Mutations in a minibinder against a Corallococcus cupin

The target was a cupin type-2 domain-containing protein from Corallococcus.

Target sequence: MSTILRTPPLAGGRPPRWDSRRRAPPASASLPPVEKVNLAHASTDLPAPGITRPVGTLHGQPVHMVRLTGTGPWCRHATGDALFFVTRGTLRVELRERTVDLEEGELLIVPRGVEHRPVTDSEALVLMSAPSLEGEAAGQSPAP

Starting minibinder sequence: SSYRERLLRVREIILKYLRERGEPPTWYKLIPESDDTFIFVYINEHGETKTRRFTREEIERLQ

The predicted pose of the binder on its target:
Amino acid sequence: MSTILRTPPLAGGRPPRWDSRRRAPPASASLPPVEKVNLAHASTDLPAPGITRPVGTLHGQPVHMVRLTGTGPWCRHATGDALFFVTRGTLRVELRERTVDLEEGELLIVPRGVEHRPVTDSEALVLMSAPSLEGEAAGQSPAP
Amino acid sequence: SSYRERLLRVREIILKYLRERGEPPTWYKLIPESDDTFIFVYINEHGETKTRRFTREEIERLQ
Repeated sequence: MSTILRTPPLAGGRPPRWDSRRRAPPASASLPPVEKVNLAHASTDLPAPGITRPVGTLHGQPVHMVRLTGTGPWCRHATGDALFFVTRGTLRVELRERTVDLEEGELLIVPRGVEHRPVTDSEALVLMSAPSLEGEAAGQSPAP
Repeated sequence: SSYRERLLRVREIILKYLRERGEPPTWYKLIPESDDTFIFVYINEHGETKTRRFTREEIERLQ
């Protein structure tokens, strides 16, 4: 069974019915909304480390805020690039041959096919994007 | 907010379920894909990365 995330939520995420922050826009109901996101404000609403908050989509890739802790998994994305942008704290993005240190205000784009993992000493607030799950077999992230 | 509280409950339900099945995560990320769908990416005790998709209906049954 192919479980493809082919239709990500609209930019800024379609809010749940019980989250009334967003009302239907009157003039553009047939178009995706164009809304800015303040990343500092989005980060104050993160429920806990590891629980992401969607902020939009870009070329079909979800974009979200997350508070990362510890050592994440080795990942490789065949269908698109990964983005890491640090809004607070520090993040190390380990590659197989080197490590890239990101401070507040810095970003890294990891090209498709390049193995990487995020690592933090304590925690970091990060804007992330990577391809959605795709494929006939419910697109699994590769293990290291 | 009630959205925040819901996501915390979803996380706890999934963690309990995985613990009971002998797969306590050492690292995880919960991604709300929609109102009714959640992606849970985790590393088990053997260092294996796993991805599970849970529906709201499945979460309710696991409570």

All structures and binding outcomes here were predictions, with no experimental measurements behind them.

Design 1 made Ile31Arg + Val41Leu in the starting binder. Ile31, on strand 1, only grazed target Thr52, and Val41, on strand 2, had no steady partner on the target. The pair was predicted to improve binding and became the current lead. In a shifted pose, Arg31 lay against target Thr52 and His64 and hydrogen-bonded to Ser132, while Leu41 reached target Pro73. Both longer side chains probably bridged gaps, though their contributions could not be separated.

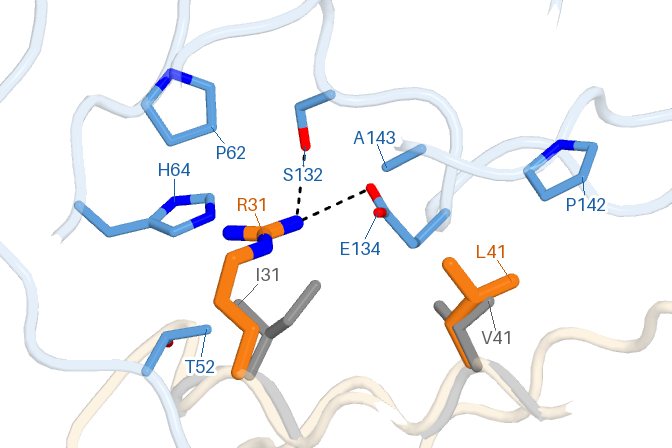
Ile31Arg + Val41Leu near target Thr52, His64 and Ser132, with old side chains gray, new ones orange and target residues blue. These views use one predicted model apiece and draw its polar contacts as dashes; the text counts only contacts that most of the models share.

Design 2 introduced Arg53Tyr on strand 3, where the arginine lightly touched target Glu134. It underperformed the current lead by a wide margin in silico. The variant could not be placed on the target with confidence. Losing a positive charge near the glutamate may have mattered more than the light contact suggested.

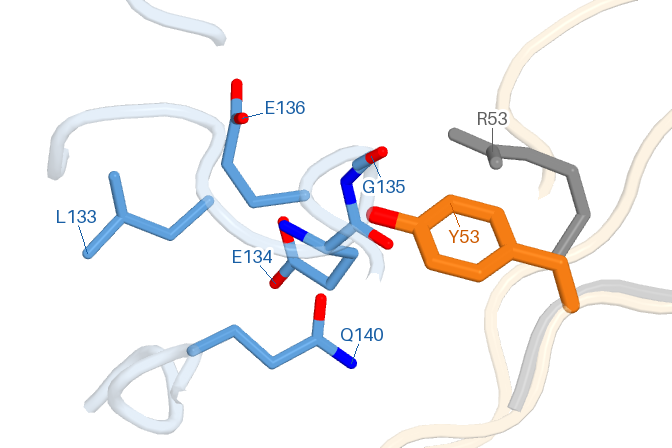
Arg53Tyr, overlaid on the earlier pose, beside target Leu133, Glu134 and Glu136.

Design 3 combined Arg11Lys + Leu30Met. Arg11 on helix 1 and Leu30 on strand 1 both rested against target Ile51, and the backbone of Leu30 hydrogen-bonded to that of target Gly50 and Thr52. The combination was computed to be unfavorable. The pose moved, but the new residues kept all these interactions, so the contacts did not explain the result.

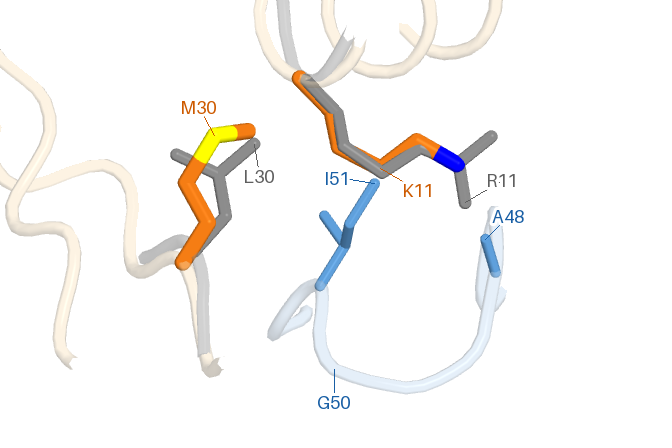
Arg11Lys + Leu30Met with target Ala48, Gly50 and Ile51.

Design 4 carried Leu8Val + Arg31Phe. Leu8, on helix 1, sat against target Pro47, while Arg31 contacted target Thr52, His64 and Ser132. These mutations were predicted to impair binding. Val8 still met Pro47 and Phe31 still met Thr52 and His64, but the ring could not hydrogen-bond to Ser132. Binder Arg4 also traded its bond to the Pro47 backbone for a salt bridge with target Asp45. The lost hydrogen bonds may have contributed, though neither mutation could be blamed alone.

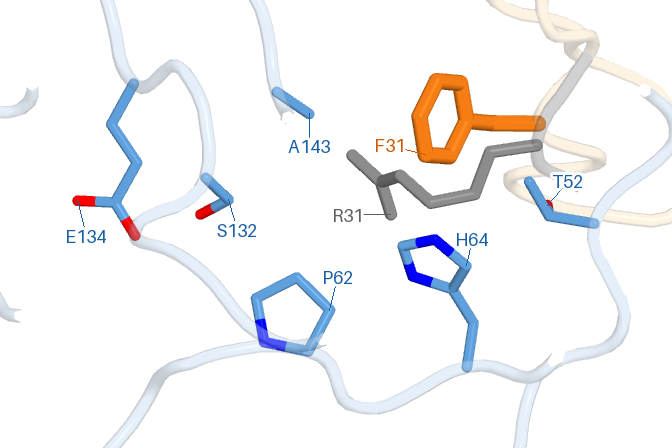
Arg31Phe with target Thr52, Pro62, His64 and Ser132.

Design 5 placed Arg4Glu on helix 1. The arginine had hydrogen-bonded to the backbone of target Leu46 and Pro47 and leaned on that proline. The charge reversal underperformed in silico. Glu4 still touched Pro47, but lost the hydrogen bonds and sat near target Asp45. A carboxylate cannot donate to backbone carbonyls and would repel an aspartate, which likely outweighed a new hydrogen bond from binder Lys29 to target His64.

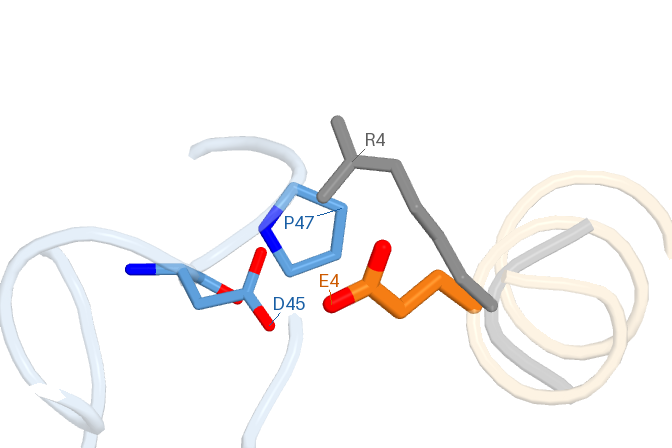
Arg4Glu near target Asp45 and Pro47, with the old binder overlaid on the new pose.

In design 6, Thr51Met replaced a strand 3 residue that brushed target Gln140 and Pro142. It was computed to be strongly unfavorable, and no reliable complex emerged. The longer side chain may have been hard to fit beside the target's C-terminal stretch, but there were no contacts to confirm this.

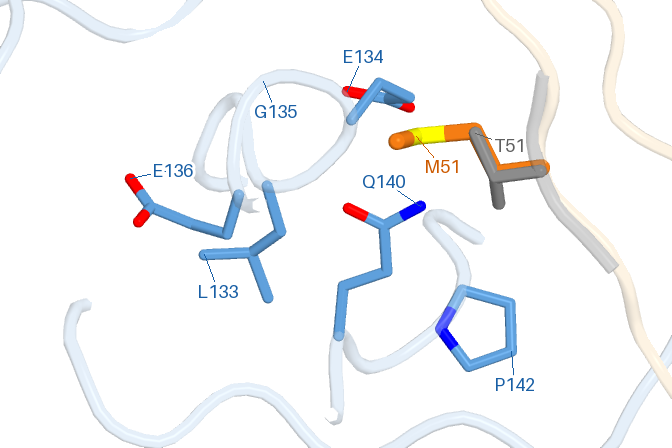
Thr51Met, overlaid on the earlier pose, near target Leu133, Gln140 and Pro142.

Design 7 changed strand 1 with Tyr28Leu + Glu33Tyr. Tyr28 lay against target Gly50, and Glu33 made marginal contact with target Ser132. Predicted binding was severely impaired. In the altered pose, Leu28 only skimmed target Pro49 and Gly50, and Tyr33 did little more at Ser132 and Glu134. A flat ring may cover the exposed backbone of a glycine better than leucine can, although that mutation was not tested alone.

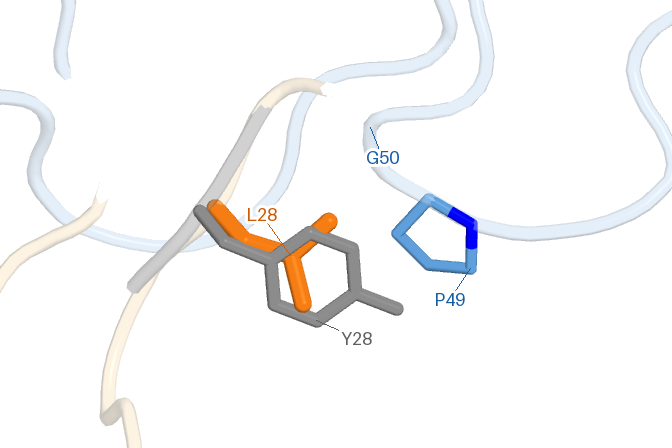
Tyr28Leu with target Pro49 and Gly50.

Design 8 made Ile43Val on strand 2, where the isoleucine covered target Gly72 and Pro73. It underperformed the current lead in silico. Val43 retained only Pro73, and binder Trp27 lost its contact with target Thr71 as the pose moved. Removing a single carbon apparently loosened the fit along this target loop.

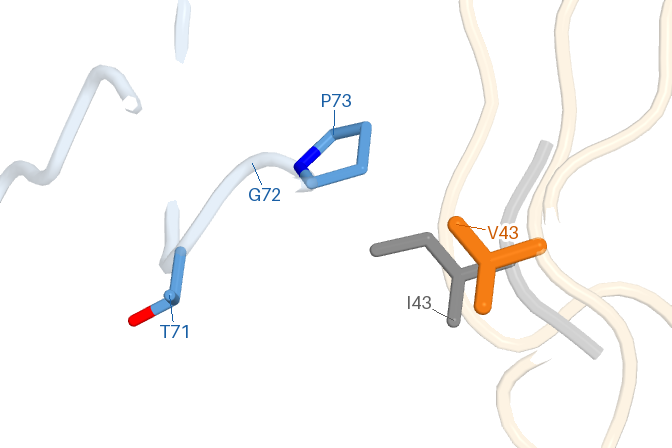
Ile43Val with target Thr71, Gly72 and Pro73.

Design 9 paired Arg31Thr + Arg53Tyr, replacing the arginine that engaged target Thr52, His64 and Ser132 and the one beside target Glu134. The pair was computed to be highly unfavorable and gave no trustworthy pose. Arg53Tyr had done the same by itself, so the result said little about threonine at binder position 31.

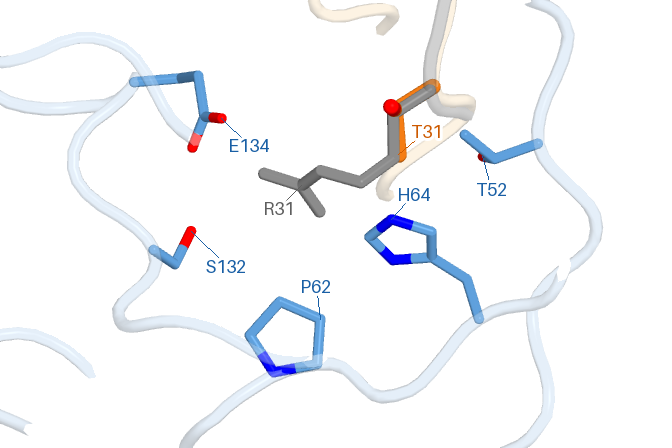
Arg31Thr, overlaid on the earlier pose, near target Thr52, His64 and Ser132.

Design 10 made Arg53His, again at the strand 3 residue that grazed target Glu134. The mutation was predicted to impair binding greatly. The pose shifted, and His53 found no lasting contact with the target. Histidine is shorter than arginine and mostly neutral, so this result, like the tyrosine one, suggested a need for a long, positive side chain.

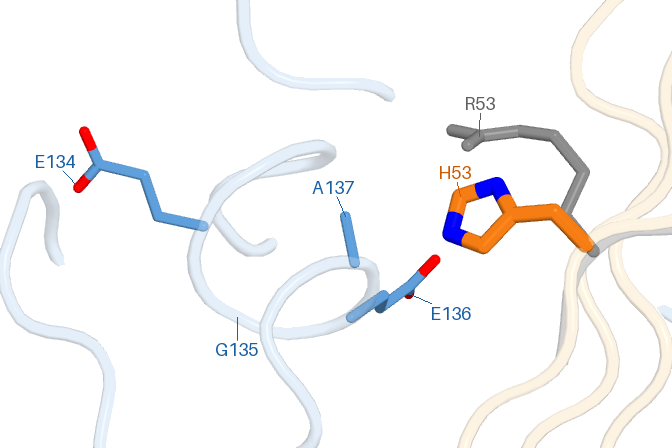
Arg53His with target Glu134, Gly135, Glu136 and Ala137.

Design 11 brought together Leu7Pro + Arg31Tyr. Leu7, on helix 1, touched target Ile51, and Arg31 met target Thr52, His64 and Ser132. In silico, the design underperformed. Pro7 kept the Ile51 contact, while Tyr31 kept Thr52 and bonded to the backbone of target Pro144 but gave up His64 and Ser132. Binder Tyr3 gained contact with target Arg53, and binder Arg4 swapped its bond to target Pro47 for interactions with Asp45. Helix strain from proline and the loss of Arg31 were both plausible causes.

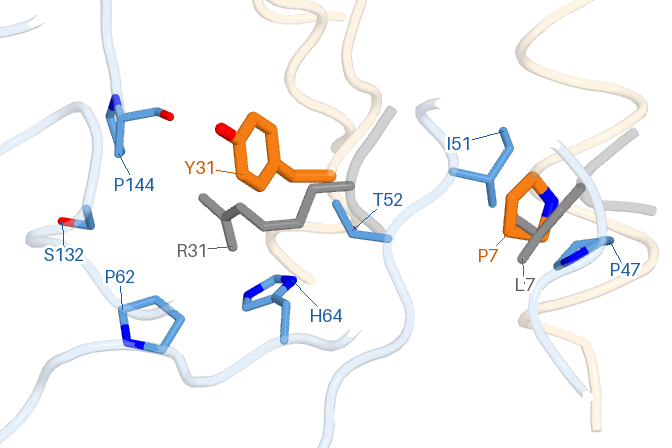
Leu7Pro + Arg31Tyr with target Ile51, Thr52, His64 and Pro144.

Design 12 contained Leu7Tyr + Thr51Val. Leu7 rested on target Ile51, and Thr51 was in faint contact with target Gln140 and Pro142. The mutations were computed to be very unfavorable, leaving the binder's placement uncertain. Tyrosine might have crowded Ile51, or the threonine hydroxyl might have been missed, but no contacts were available to decide.

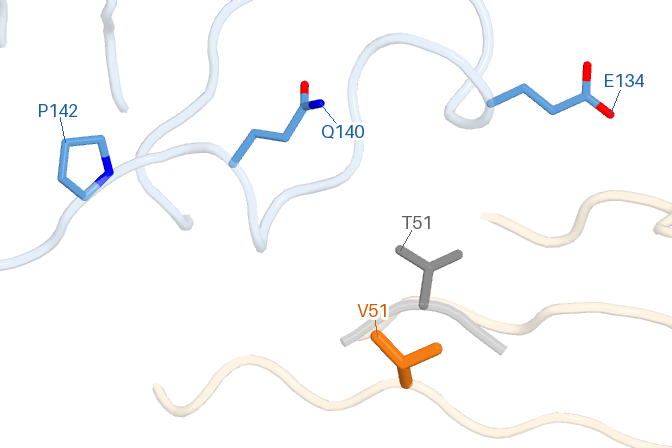
Thr51Val with target Glu134, Gln140 and Pro142.

Design 13 made Leu30Ile, at the strand 1 residue that paired with the backbone of target Gly50 and Thr52 and touched Ile51. It was predicted to impair binding. Ile30 preserved those contacts, and both it and binder Tyr3 gained hydrogen bonding to Thr52, but binder Arg4 lost its bonds to target Leu46 and Pro47. Branching closer to the backbone may have nudged the binder enough to disturb helix 1.

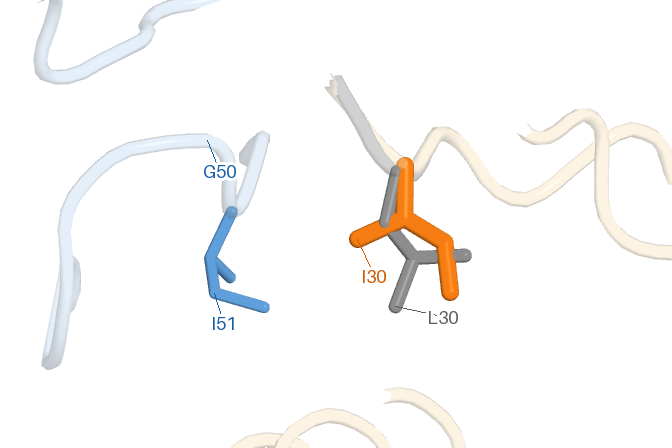
Leu30Ile with target Gly50 and Ile51.

Design 14 combined Arg31Ala + Ile43Trp. Arg31 reached target Thr52, His64 and Ser132, and Ile43 lay over target Gly72 and Pro73. It underperformed heavily in silico. Ala31 scarcely reached target Thr52 and Leu133, while Trp43 spread across Thr71, Gly72 and Pro73. Binder Tyr3, Arg11 and Tyr28 picked up contacts, but Arg4 lost its hydrogen bonds to target Leu46 and Pro47, and Trp27 its bond to target Thr69. Removing bulk at one site and adding it at another probably pulled the binder off these anchors.

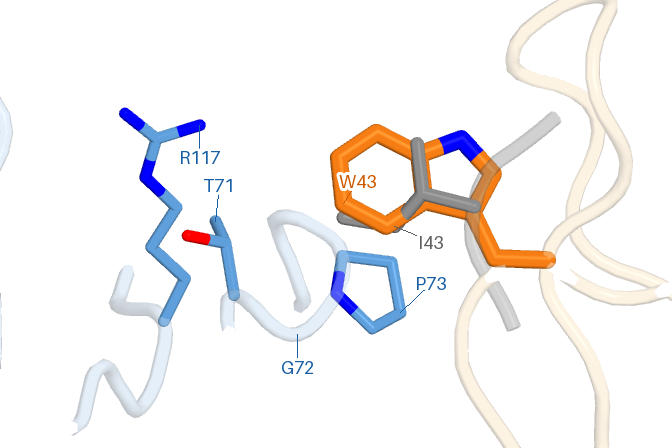
Ile43Trp with target Thr71, Gly72, Pro73 and Arg117.

Design 15 introduced Ile39Arg + Thr49Leu. Ile39, on strand 2, had no consistent target contact, whereas Thr49, on strand 3, sat against target Pro73. The pair was predicted to impair binding sharply, and no dependable pose was found. Leucine may have fitted poorly against Pro73, or arginine may have been unsuitable on strand 2; the effects were not separable.

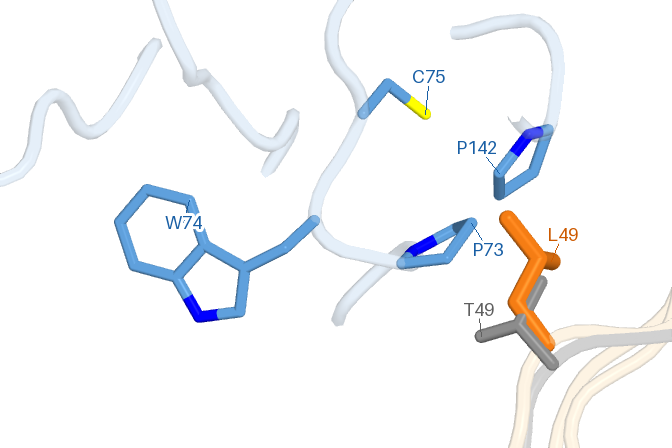
Thr49Leu, overlaid on the earlier pose, near target Pro73, Trp74 and Cys75.

Design 16 made Tyr28Phe + Thr49Ala, trimming the binder residues that lay against target Gly50 and Pro73, respectively. This was computed to be strongly unfavorable. The complex could not be modelled with confidence. Both designs that replaced Thr49 ended this way, which hinted that the threonine mattered, although each also carried another mutation.

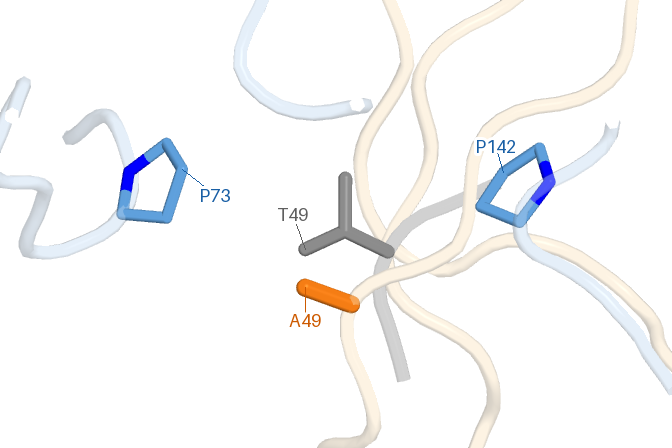
Thr49Ala with target Pro73 and Pro142.

In design 17, Leu41Pro replaced the strand 2 leucine that contacted target Pro73. The variant greatly underperformed in silico. Pro41 met target Pro142 instead, binder Trp27 lost its hold on target Thr69 and Thr71, and binder Arg4 lost its bond to target Leu46. Proline lacks the amide hydrogen used in strand pairing, so a distorted sheet could have caused these scattered losses.

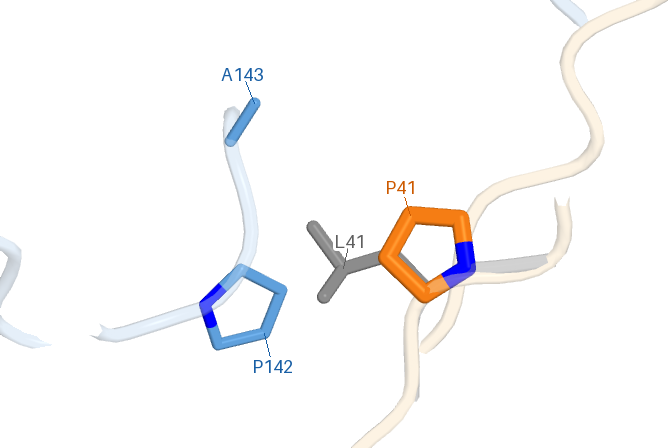
Leu41Pro near target Pro142 and Ala143, with the old binder overlaid on the new pose.

Design 18 made Ile39Glu on strand 2, where the isoleucine had no stable contact with the target. The mutation was computed to be favorable, and this design became the current lead. Glu39 rested against target Leu133 and hydrogen-bonded to its backbone. In the adjusted pose, binder Tyr3 met target Pro47 and bonded to the Thr52 backbone, and binder Arg4 added a bond to the backbone of target Thr44. The carboxylate probably secured the Leu133 loop by accepting a hydrogen bond from a backbone amide, which neither an isoleucine nor an arginine side chain could do.

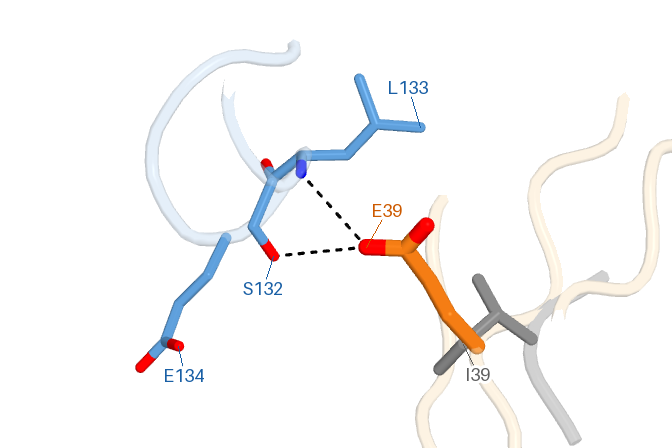
Ile39Glu with target Ser132, Leu133 and Glu134.

The best design overall was design 18, which carried Ile31Arg + Ile39Glu + Val41Leu. It far outperformed the starting binder in silico, and its interface was predicted with confidence.

Final sequence: SSYRERLLRVREIILKYLRERGEPPTWYKLRPESDDTFEFLYINEHGETKTRRFTREEIERLQ

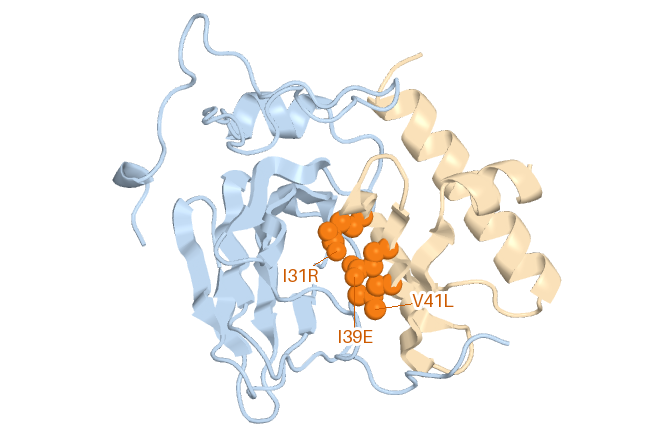
The final complex, with the target pale blue, the binder pale orange and side chains that differ from the start as orange spheres.

Taken together, the predictions favored a binder that hydrogen-bonded to exposed target backbone and fitted closely around target Pro47, Ile51 and Pro73. On binder helix 1, this meant a positive hydrogen-bond donor, Arg4, facing the target from Thr44 to Pro47, with binder Tyr3, Leu7, Leu8 and Arg11 covering Pro47 and Ile51. On strand 1, Leu30 paired with target Gly50 and Thr52 and was preferred to isoleucine, aromatic Trp27 and Tyr28 lay against glycine-containing target loops, and the long Arg31 reached target Thr52, Pro62 and His64. The evidence for binder positions 7, 8, 11, 28, 31 and 49 came only from paired mutations, and Tyr3 and Trp27 were never varied.

Around target Pro73, the predictions favored medium-sized aliphatic side chains, binder Leu41 and Ile43, alongside Thr49. The target loop at Leu133 and Glu134 was best served by a hydrogen-bond acceptor at binder position 39, a small threonine at 51 and an arginine at 53, which formed a salt bridge with Glu134 in the final model. The predictions argued against an acid at binder position 4, neutral rings at 53, methionine at 51, a shorter side chain at 43 and proline within strand 2. They also disfavored changes that gained new contacts at the expense of the hydrogen bonds from binder Arg4 and Trp27 to the target backbone.